The starting design is a 71-residue minibinder that lays its first helix across a helical face of DNA-processing protein DprA from a Poribacteria bacterium and pairs its first strand with a target strand.

Target: MLGCTVGDPAYPQSLRQICDPPLILYVKRELPQNIDYSLAVVGSHRPTRYREKLSYDIAYALTENGLKIVSGGAHDIDTYAHQGALDAGGHTVVVMRCGLGVIYPASNQQLFEKIVASGTLISEYSMTMPPRGSNFPQRNRLISGLTLGTVVSV

Starting design: DEDEKKVLKRILRIGKIIKNFLAKFFKEYEEDDDEEEEEKVILYLKKKKLSVEFEFTMKKGKLTVNIYIYQ

This is the structural model for those sequences.
């Protein structure tokens, strides 16, 4: 795990451009060179009969077309999107709302291990920072700043 | 401008990928769809000062795509 300062060449250029870029970004293992060809996948909290399958299948299809899938590693939509990207053989990125030494939710331990093997975990927070509600909006600016955009199932 | 054309071409290609995927995805549910039930997927894309929104709506077995461009 390495800390990447905003001045380092490895720091994502798109993230430098946001209003309040993190001064240090913690990365496990490495970001892909073309992270700017990426989409975030998120879901609304509205129930739909398709949302789980849709999230998995759309992430899979986007990955087959060369896009990187970025999400927050949470239950439900995030998990299905990450799994779709992994099953398509792609590079998926988790932007965490806690430190890299904290697995949250705990039930995603195995998923995060798979992502570390072929993808990336990133965090603005120190290694042991626990997940906090106030971290959600702060973290979400990283997702939007890294990606070309967002797919939302409404 | 060549940069702007490349950005727009990339954005439109992503929109087409999602359109084609959704058309196939929802064909499996064509006979089971409720007439009043509506499914919506929104794609927000941004690069530099260009923002594009694609609204994909599935209703009554039909896929409608609306595109909104902002400067």

Along the binder's helix, I14, I18, F21 and F25 cover a largely hydrophobic stretch from target L67 to Y50. Binder K40, I42, Y44 and K46 form backbone hydrogen bonds with target V154, V152, T150 and L148, respectively. All structures and binding effects here are computed, not measured. Each design is built on and compared with the working design, the best so far.

## Design 1

Does F25Y/D34E/E39M/I42A hurt or help predicted binding? It hurts. In the binder's helix, Y25 gains a hydrogen bond to the backbone of target L54 but gives up packing on Y50 and K53. The other mutations keep their contact patterns, and none can be singled out.

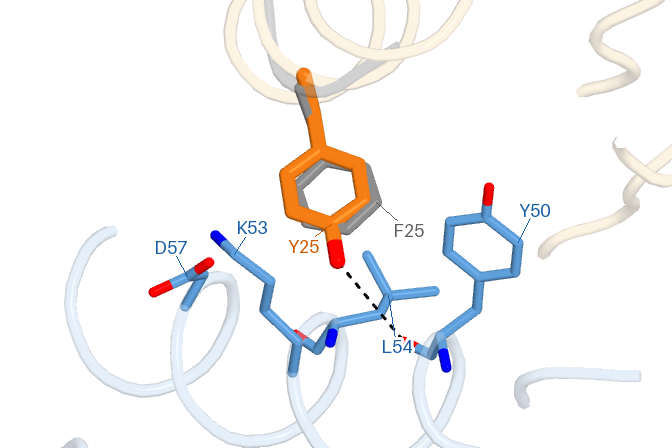
F25Y by target Y50, K53, L54 and D57, with the old side chain gray, the new one orange and target residues blue. Throughout, dashed lines are the polar contacts of just the one model drawn; the text counts only contacts that most of the models share.

## Design 2

Does I14R/F25L/E39M/Y44E weaken or strengthen the modelled grip? It weakens it greatly, and the binder shifts. R14 leaves target L67 for Y37, L25 touches only target D57 and I58, and E44 stops packing on target V152. Placing charges against hydrophobic surface may be part of the cost.

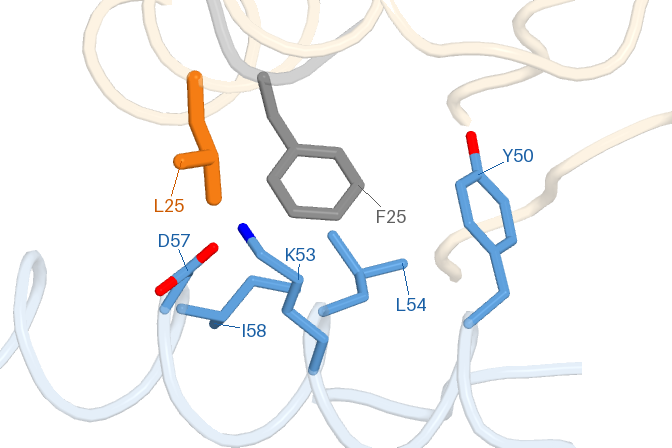
F25L by target Y50, K53, L54, D57 and I58.

## Design 3

Would D3R/I18L/E37I/I42Y disrupt predicted binding? Yes, severely: no reliable bound arrangement emerges. Binder I18 originally rests on target L62 and I42 pairs with target V152, while the other two positions make no lasting contact. The cause remains unclear.

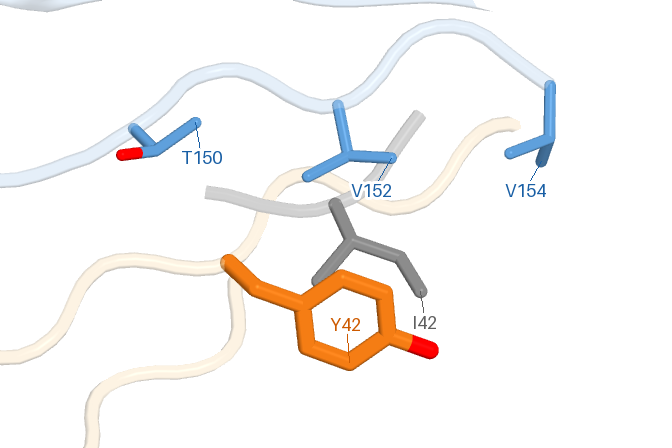
I42Y by target T150, V152 and V154.

## Design 4

Is Y29Q bad news for predicted binding? It is neither good nor bad, and is not kept. The binder's helix trades a ring against target Y50 for a glutamine that grazes K53, suggesting the ring is dispensable.

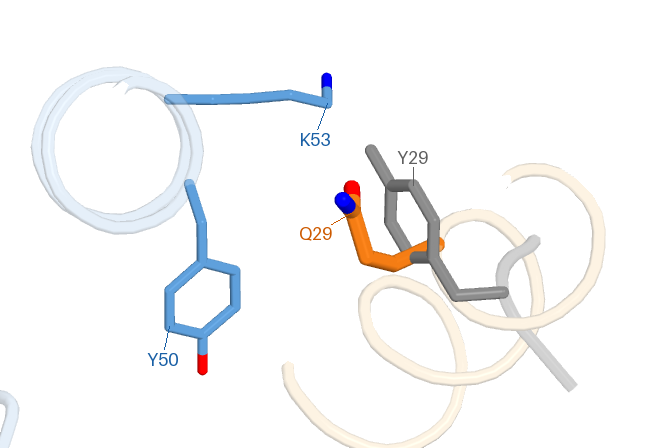
Y29Q by target Y50 and K53.

## Design 5

Is the modelled complex favored or disfavored by I14F/L22V/F25Q/Y44F? Strongly disfavored, with no convincing placement of the binder. A bulky ring replaces the isoleucine on target L67, and a polar amide replaces the ring spanning target Y50 to D57. Either could contribute.

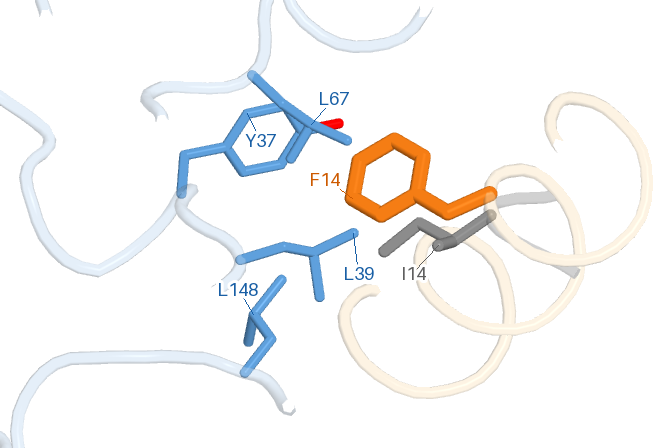
I14F by target Y37, L39, L67 and L148.

## Design 6

Any predicted binding penalty from F21H? Yes. Binder F21 sits mid-interface against target L54, D57, I58 and A61, whereas histidine keeps only A61. The smaller, more polar ring probably covers this hydrophobic patch less well.

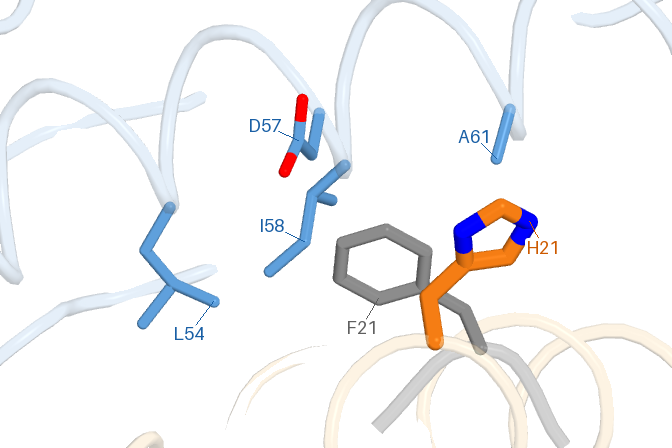
F21H by target L54, D57, I58 and A61.

## Design 7

Does F21M/F25M/F26P/E39M hurt or help predicted binding? Neither, so the working design stands. Binder M21 retains target D57, I58 and A61, M25 retains target Y50 and L54, and P26 loses target Y50. Flexible, nonpolar methionines may partly replace the rings, aided by new packing from binder I17, M39 and V41.

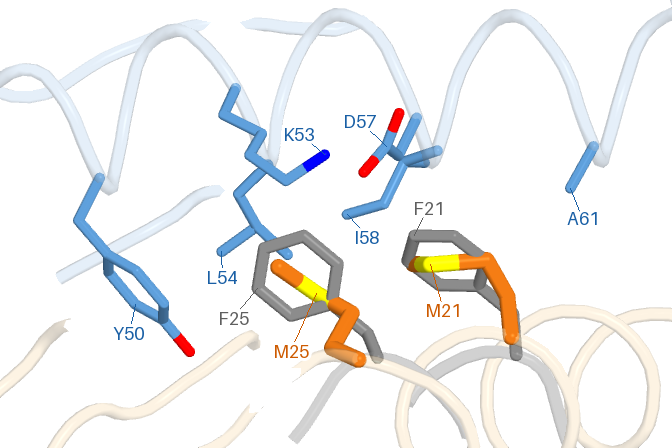
F21M/F25M by target Y50, K53, L54, D57, I58 and A61.

## Design 8

Does F25L weaken or strengthen the modelled grip? It weakens it. Binder F25 lies across target Y50, K53, L54 and D57, but leucine only brushes L54. Hydrophobicity alone seems insufficient here; the side chain also needs reach.

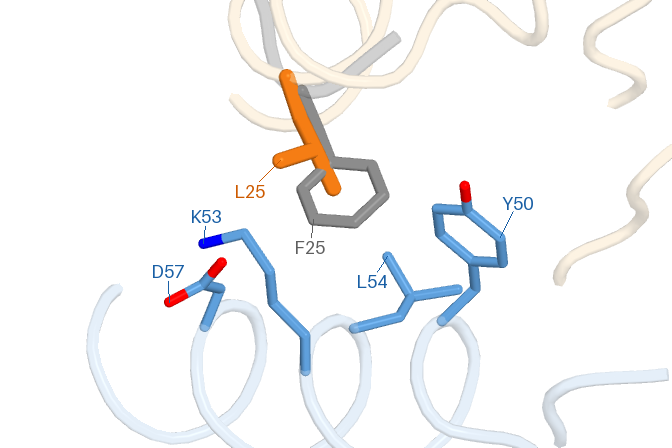
F25L by target Y50, K53, L54 and D57.

## Design 9

Would F21M/L22M/V41A/Y44F disrupt predicted binding? Yes, badly, leaving no trustworthy complex to inspect. Binder L22 and V41 only skim the target to begin with, and F21M is tolerated in design 7, so the old contacts do not explain the loss.

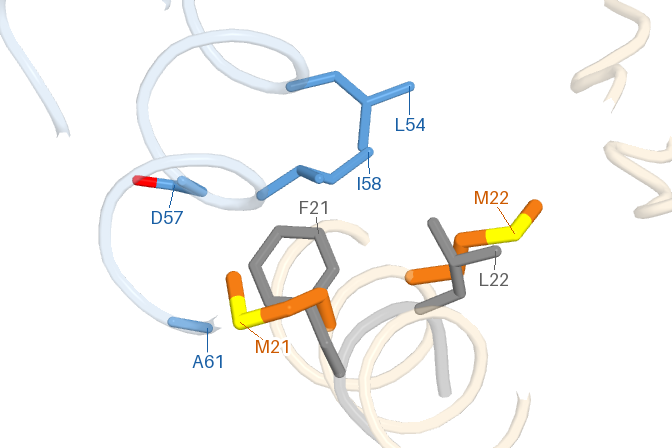
F21M/L22M by target L54, D57, I58 and A61.

## Design 10

Is Y29N/E39R/I42Y/K46R bad news for predicted binding? No, it is good news, and this becomes the working design. On the binder's strand, Y42 keeps its backbone bond to target V152 and adds packing on V154. N29 now meets target K53 instead of Y50, and R39 still rests on target Y50. R46 stays paired with target L148 but loses hydrogen bonds to S144 and T147. The added ring may help, though I42Y also appears in design 3 and is never tested alone.

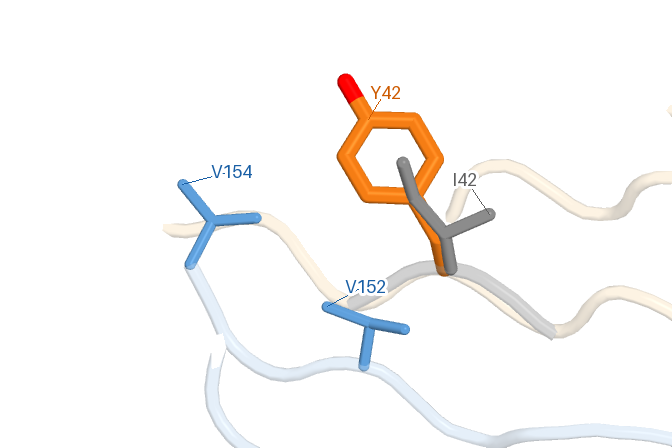
I42Y by target V152 and V154.

## Design 11

Is the modelled complex favored or disfavored by D33L? Favored, and L33 joins the working design. In the starting design, this binder loop aspartate forms a salt bridge with target R49 and a hydrogen bond to Y50, but in design 10 it has no lasting partner. Leucine packs on target Y50, plausibly turning an idle charge into useful hydrophobic contact.

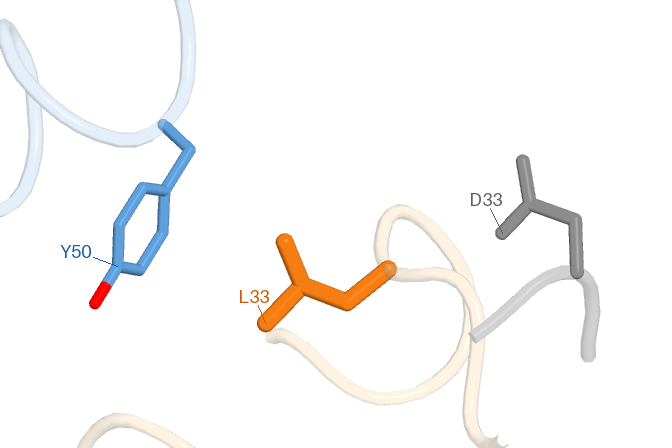
D33L by target Y50, with the old binder laid onto the new pose.

## Design 12

Any predicted penalty from R10W/I18F/F25Y/L45M? Yes. Binder W10, F18 and M45 all touch more of the target, adding residues such as L148, V151 and L39. However, Y25 loses target Y50 and K53, binder L33 leaves target Y50, and binder K47 loses its salt bridge to target D36. The extra packing apparently does not repay these losses.

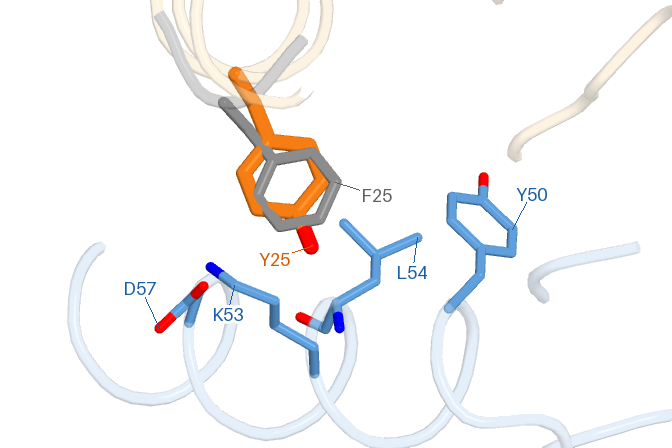
F25Y by target Y50, K53, L54 and D57.

## Design 13

Does Y44F hurt or help predicted binding? Neither, and the tyrosine stays. Both versions of this binder strand residue bond to the backbone of target T150 and pack on V152, so the hydroxyl seems unimportant.

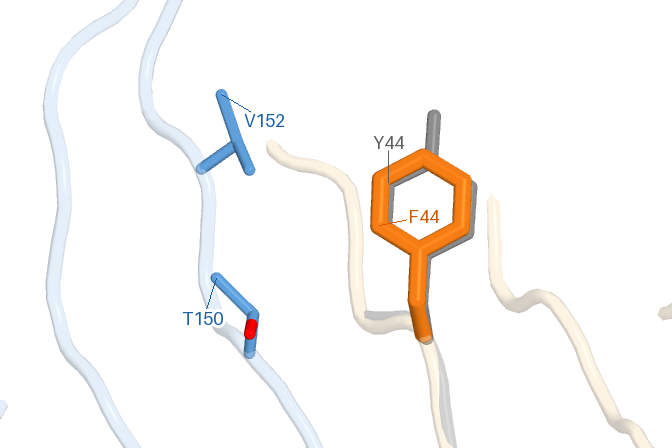
Y44F by target T150 and V152.

## Design 14

Does K40P weaken or strengthen the modelled grip? It weakens it. The binder loses its backbone hydrogen bond to target V154, and neighboring R39 comes off target Y50. Proline has no backbone NH and fits poorly in paired strands, which likely explains the result.

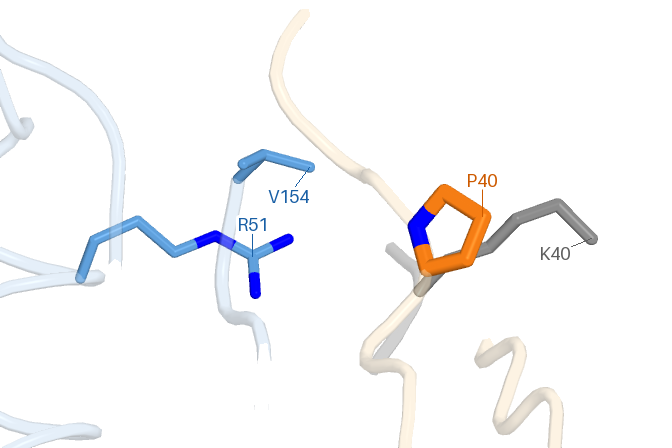
K40P by target R51 and V154.

## Design 15

Would R10M/F25Y/R39V/K40F disrupt predicted binding? Yes, heavily, and the binder moves. Its strand slips by two residues: F40 takes target V152 from Y42, and E38 pairs with target V154. Binder V39 leaves target Y50, and Y25 loses target K53. The new hydrophobic strand residues may encourage this altered pairing.

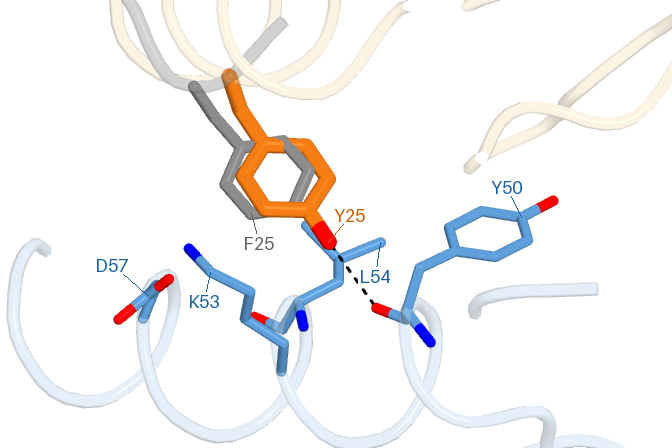
F25Y by target Y50, K53, L54 and D57.

## Design 16

Is F21E bad news for predicted binding? Yes. Binder E21 still reaches target D57, I58 and A61 but loses L54. It also puts a negative charge beside the acidic D57, so repulsion and poorer hydrophobic cover probably both count.

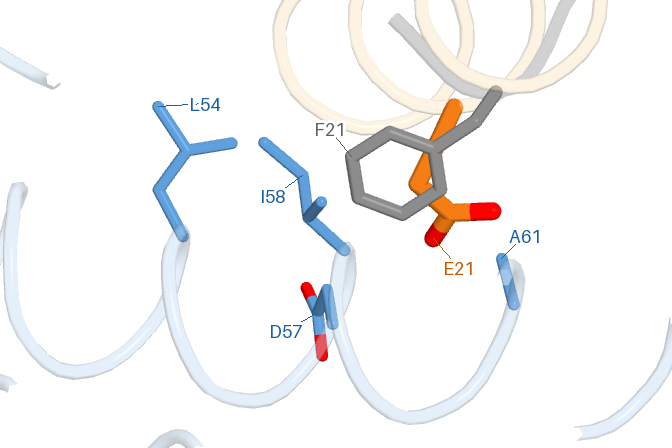
F21E by target L54, D57, I58 and A61.

## Design 17

Is the modelled complex favored or disfavored by F21A/K40P/Y44F/L50V? Disfavored. Binder A21 hardly reaches target D57 and A61, and P40 again loses the bond to target V154. These are the likely causes, since F44 preserves its contacts and binder position 50 has no lasting ones.

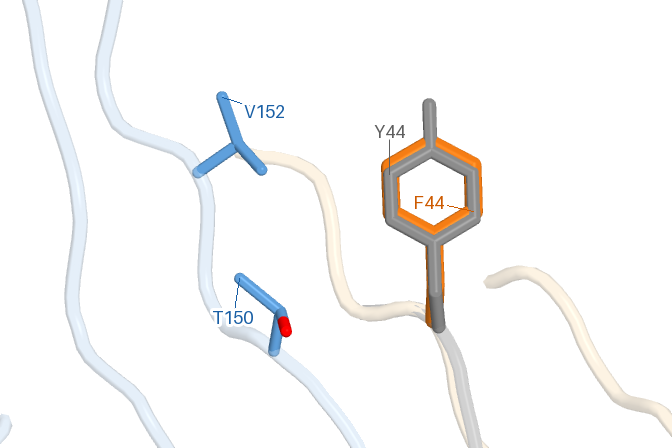
Y44F by target T150 and V152.

## What the target wants

The best design overall is design 11, carrying Y29N/D33L/E39R/I42Y/K46R. It has a confidently modelled interface and is predicted to bind far better than the start.

Final design: DEDEKKVLKRILRIGKIIKNFLAKFFKENEEDLDEEEERKVYLYLRKKKLSVEFEFTMKKGKLTVNIYIYQ

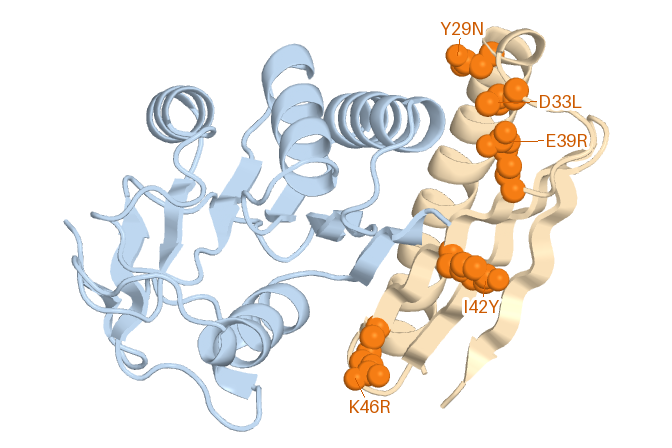
The final complex, with the target pale blue, the binder pale orange and side chains that differ from the start as orange spheres.

On the binder's helix, the predictions favor large nonpolar side chains at 21 and 25, covering the target from Y50 to A61. Phenylalanine suits both, and methionines hold level in one combination. Isoleucines at 14 and 18 continue the packing onto target L67 and L62, though neither is varied alone. In the binder's loop, leucine at 33 is favored against target Y50.

On the binder's strand, the predictions favor unbroken backbone pairing through 40, 42, 44 and 46. Either tyrosine or phenylalanine serves at 44 against target V152, and tyrosine at 42 may add useful cover of target V154.

They disfavor histidine or glutamate at binder position 21, leucine at 25 and proline at 40. Tyrosine at 25 also warrants caution: although never isolated, it appears only in designs predicted to bind less well.